# Substitutions in a minibinder against a Sphingomonadales toxin

Target, a toxin from Sphingomonadales or one domain of it: MSFKGQNVDLTLAVEEDLAEIWRYSFDRWGIKKADSYFDNLVACCEKIGDCGVRSKATEGLPLGVEVMRCQEHYIFFMPDDRSIILAILHGSMDMLHHVKDRL

Starting minibinder: MEEEAERLIEEIEEREDLSDEELDEFQTRLFTLLNAMEARLAAASGEARRRELMRLIRRMERAARILIRHRLRRRRRRRR

All structures and outcomes here were predicted by computation, and none was verified by measurement.

## Trial 1: R71→N/L72→V

On binder helix 3, R71 formed a salt bridge with target D35 and touched F38, while L72 lay against target L10, F38 and V42. Under these substitutions, predicted affinity moved downward, and the starting design remained the current lead. N71 lost the bridge and V72 fell short of target V42; either shortening could have been responsible.

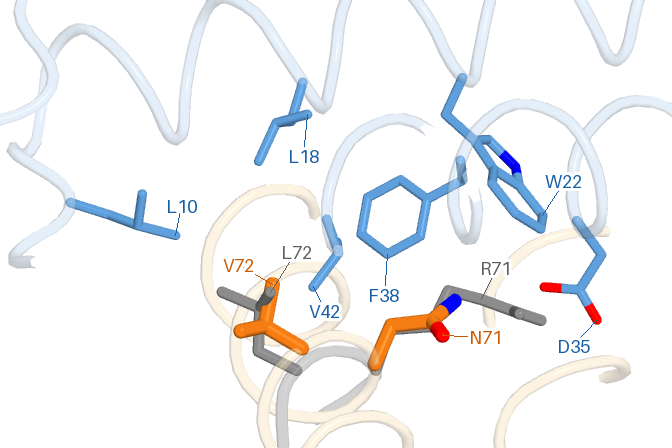
R71→N/L72→V, old side chains gray and new ones orange, with target residues including D35, F38 and V42 in blue. In every panel, a dashed line is a polar contact in that particular model; the text follows the consensus of the predictions, so the two can differ.

## Trial 2: R71→K/R73→E/R80→Q

Binder R71 paired with target D35, whereas R73 and the terminal R80 had no lasting target contact. Predicted binding improved, and all three substitutions were carried forward. K71 kept the same partners and the other two stayed uninvolved, so the contacts did not explain the gain.

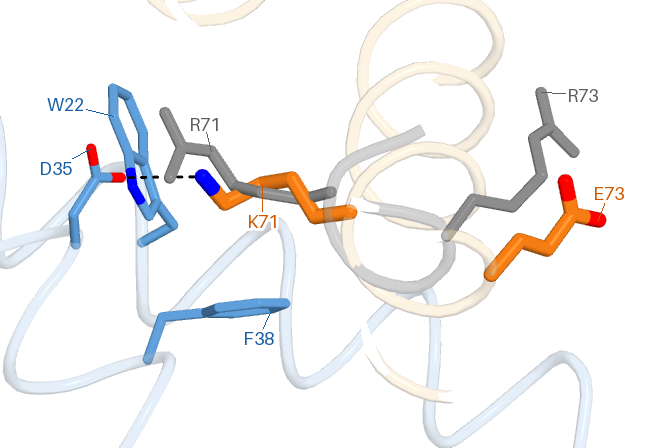
R71→K/R73→E, shown with target W22, D35 and F38.

## Trial 3: Q27→L/R65→V

Binder Q27, on helix 2, rested on target W22, and R65, on helix 3, touched target E15. The prediction: a better binder, which became the current lead. L27 stayed on W22, V65 met target E16, and binder I68 and K71 also reached W22. Fuller nonpolar burial of that tryptophan may have helped, though neither substitution was tested alone.

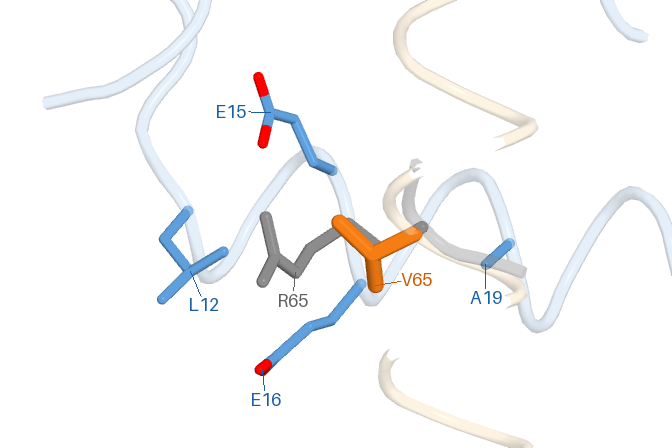
R65→V beside target L12, E15, E16 and A19.

## Trial 4: F31→Y/K71→D/L72→T

Binder F31 touched target W22 and R23, K71 bridged to target D35, and L72 sat among target F3, L10, L18, F38 and V42. Judged against the current lead, predicted binding was greatly diminished, and the variant was dropped. Y31 gained a hydrogen bond to the target A19 backbone, but D71 lost the bridge and T72 only grazed target L18 and F38. Reversed charge and lost hydrophobic packing were the likely costs.

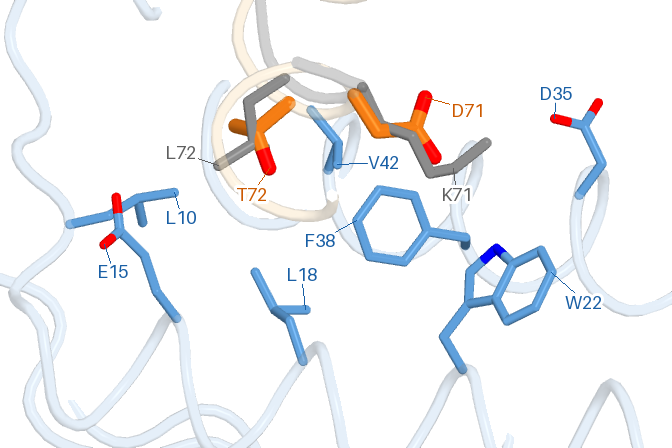
K71→D/L72→T with target L18, D35, F38 and V42.

## Trial 5: L34→R/K71→Q

Binder L34 leaned on target R23, and K71 paired with target D35. Computationally, the variant bound comparably to the current lead and was not adopted. R34 bridged to target E20 but sat near the like-charged R23, which lost its bridge to binder E38. Target D35 took a hydrogen bond from binder Q71 and a bridge from binder R74. Gains and losses plausibly cancelled.

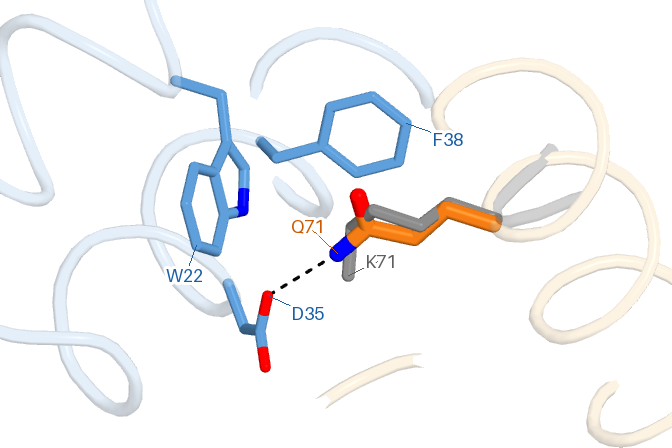
K71→Q near target W22, D35 and F38.

## Trial 6: E73→L/R79→K

Late in helix 3, binder E73 brushed target F3, and R79 bridged to target E46 and D50. Under this pair, predicted affinity hardly moved, and the current lead stood. L73 settled against F3, perhaps offsetting the bridges that K79 no longer made.

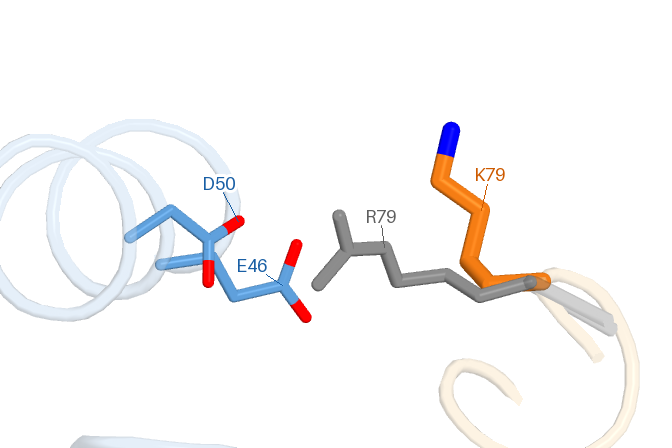
R79→K with target E46 and D50.

## Trial 7: L27→F/N35→D/V65→Y

Binder L27 touched target W22, N35 hydrogen-bonded to target R23 and D27, and V65 touched target E16. Modelled binding deteriorated, and the set was discarded. Both aromatics kept those partners, Y65 adding target A19, but binder I68 left W22. The new aspartate bridged to target R23 while sitting close to target D27, so repulsion may have contributed, as may the added bulk.

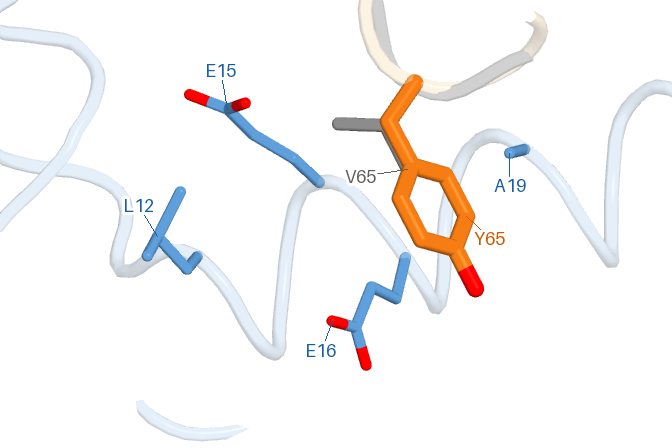
V65→Y beside target E15, E16 and A19.

## Trial 8: I68→W/K71→G/R75→H

Binder I68 nestled among target L18, A19, W22 and F38, while K71 and R75 bridged to target D35 and E46, respectively. The computed result: a far worse binder, which was not kept. W68 lost target L18, G71 lost its bridge, and H75 held E46 by a hydrogen bond instead. Weaker charge pairing, an oversized ring and a helix-loosening glycine were all plausible causes.

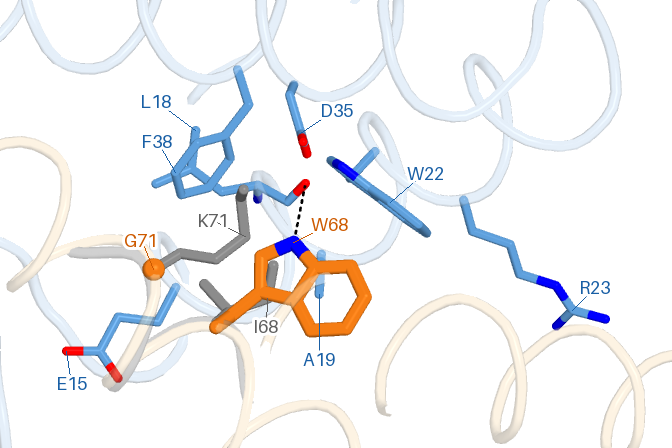
I68→W/K71→G with target L18, A19, W22, D35 and F38.

## Trial 9: F31→M/L72→P

Binder F31 lay on target W22 and R23, and L72 occupied the hydrophobic patch around target F38. Relative to the current lead, which was retained, the pair conferred sharply diminished predicted binding. The variant could not be reliably placed on the target, leaving its contacts unknown. Proline, which lacks a backbone amide hydrogen, probably disrupted helix 3.

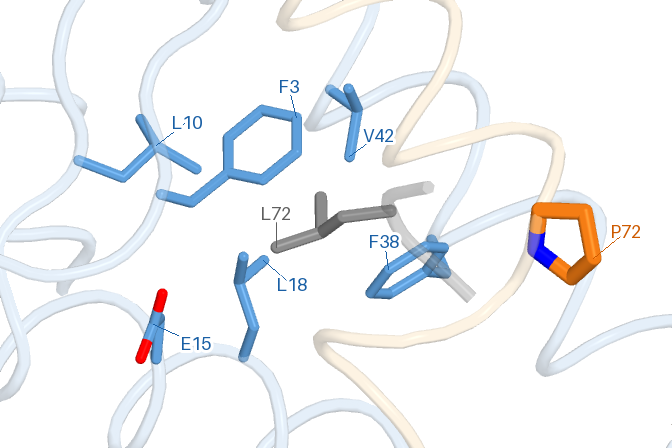
L72→P laid onto the earlier design's pose, with target F3, L10, L18, F38 and V42.

## Trial 10: T28→I/R75→L

Binder T28 touched target F26, and R75 lay across target V42 and A43 while bridging to E46. In the model, the variant bound comparably to the current lead and was set aside. I28 added target I31, and L75 rested on target D39 and V42. This packing may have compensated for losing both the R75 bridge and that from binder R79 to target D50.

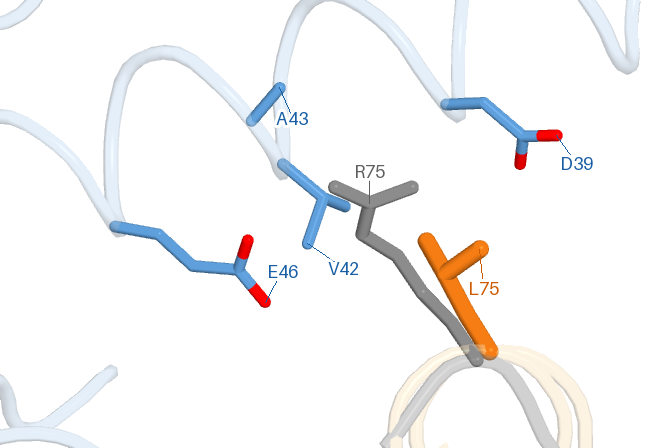
R75→L near target D39, V42, A43 and E46.

## Trial 11: D24→W/L27→R

On helix 2, binder D24 touched target I31 near the like-charged D35, and L27 covered target W22. With these substitutions, expected affinity fell, and neither was kept. W24 retained I31, and R27 kept W22 while adding target I31 and a bridge to D35. However, target F26, L10 and A43 each lost a binder contact, suggesting that the larger side chains shifted the fit.

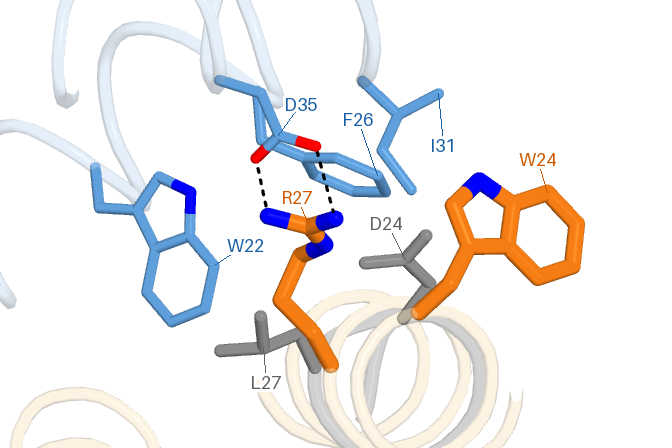
D24→W/L27→R with target W22, F26, I31 and D35.

## Trial 12: D24→T/K71→R

Both binder residues faced target D35, D24 as a like charge and K71 as a salt-bridge partner. Predicted binding improved, making this the current lead. T24 hydrogen-bonded to D35, and R71 bridged to both target D35 and D39. Relieved repulsion and broader charge pairing were likely reasons. Arginine alone could not be credited, since trial 2 had improved while replacing it.

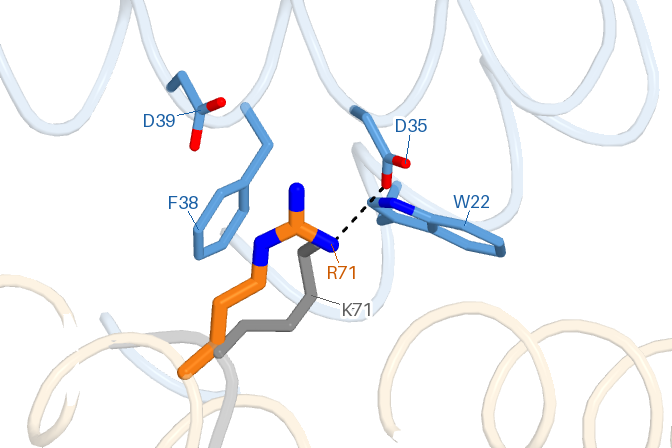
K71→R with target W22, D35, F38 and D39.

## Trial 13: F31→Y/N35→F/I68→T

Binder F31 touched target A19, W22, R23 and F26, N35 hydrogen-bonded to target R23 and D27, and I68 contacted target L18, A19 and F38. The modelled outcome: a worse binder, leaving the current lead in place. Y31 again bonded to the A19 backbone, but F35 traded hydrogen bonds for packing, T68 kept only F38, and binder R71 lost target D39. These losses probably outweighed the new bond.

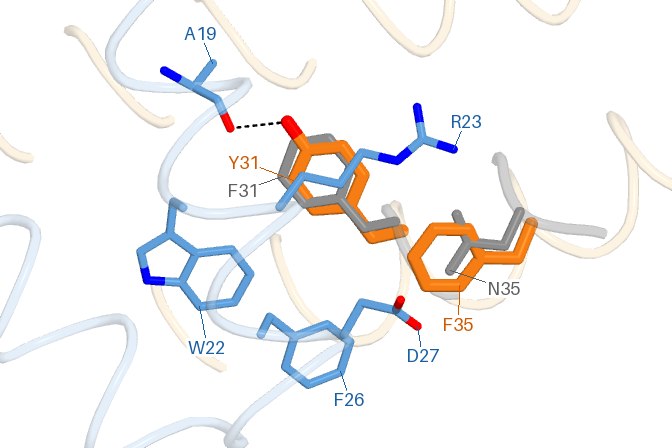
F31→Y/N35→F with target A19, W22, R23, F26 and D27.

## Trial 14: L34→I/I68→L

Binder L34 rested on target R23, and I68 on target L18, A19 and F38. Judged against the current lead, this exchange of isomers diminished predicted binding and was rejected. I34 scarcely reached R23, L68 traded L18 for target W22, and binder L72 lost target L10 and L18. Branching apparently mattered even with size unchanged.

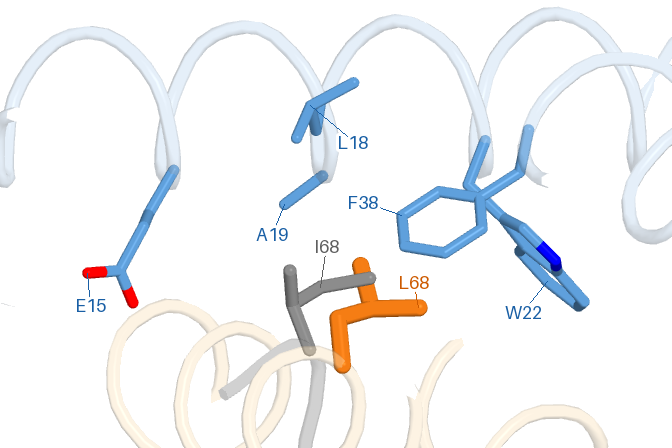
I68→L among target L18, A19, W22 and F38.

## Trial 15: V65→P/R71→N

Binder V65 touched target E16, and R71 bridged to target D35 and D39. Computationally, the variant bound less favorably than the current lead and was dropped. P65 added target E15 and A19, but N71 lost both bridges and binder T24 lost its hydrogen bond. Those losses, or proline strain within the helix, could explain the decline.

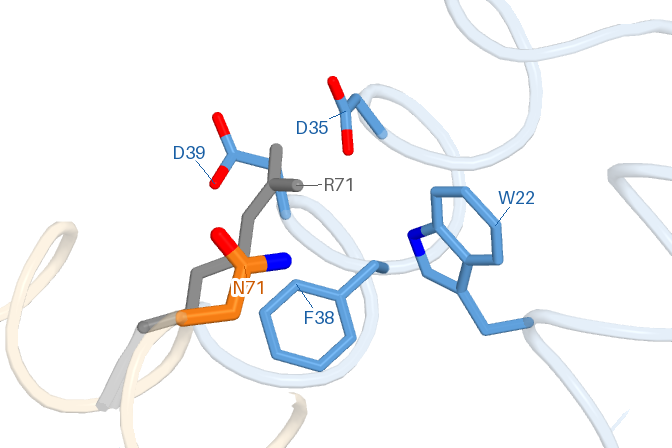
R71→N near target D35, F38 and D39.

## Trial 16: R75→P/R79→K

Binder R75 touched target V42 and bridged to E46, while R79 bridged to target E46 and D50. Under these substitutions, predicted affinity moved downward, and the current lead was unchanged. Neither new residue held a stable target contact. The lost bridges likely hurt, and proline may also have frayed the end of the helix.

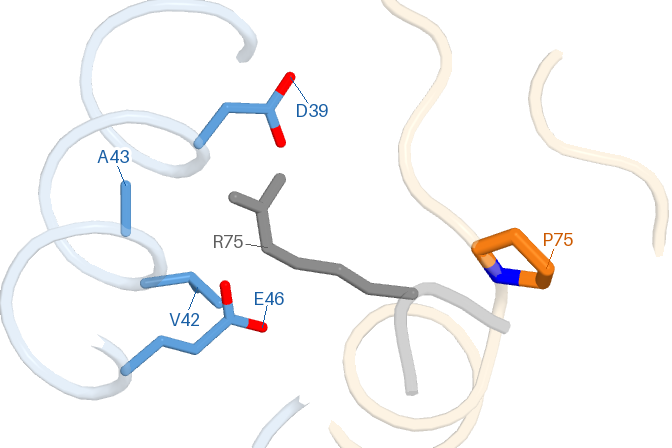
R75→P beside target D39, V42, A43 and E46.

## The best design and what the target favored

The best design came from trial 12 and was predicted to bind far better than the start. It carried D24→T/Q27→L/R65→V/R73→E/R80→Q, with position 71 back at arginine.

Final sequence: MEEEAERLIEEIEEREDLSDEELTEFLTRLFTLLNAMEARLAAASGEARRRELMRLIRRMERAAVILIRHRLERRRRRRQ

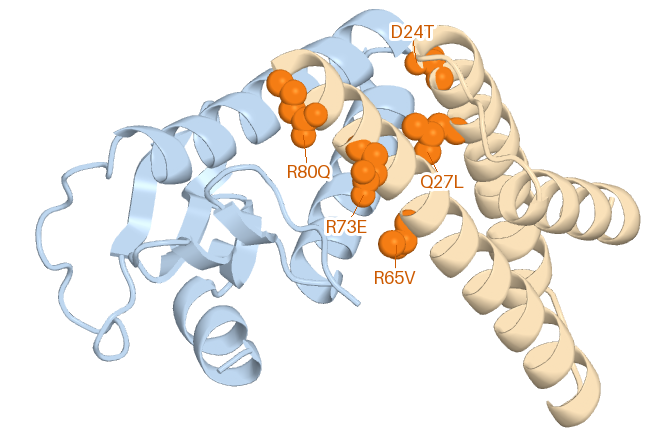
The final complex, with the target pale blue, the binder pale orange and side chains that differ from the start as orange spheres.

The predictions favored a closely fitted nonpolar center: binder L27 and F31 on target W22, I68 against target L18, A19 and F38, and L72 among target F3, L10, L18, F38 and V42. Valine served at binder position 65.

Around that center, they favored a positive side chain at binder position 71 facing target D35 and D39, with neutral hydrogen-bonding residues at 24, beside target D35, and at 35, between target R23 and D27. Binder R75 and R79 complemented target E46 and D50. Glutamine at 71, leucine at 75 and lysine at 79 were each tolerated alongside new contacts elsewhere.

The predictions disfavored variants with proline in helix 3, smaller residues at 72, replacements for I68, short side chains at 71, or larger ones at 27. Because every trial combined substitutions, these preferences for individual binder positions remained inferences.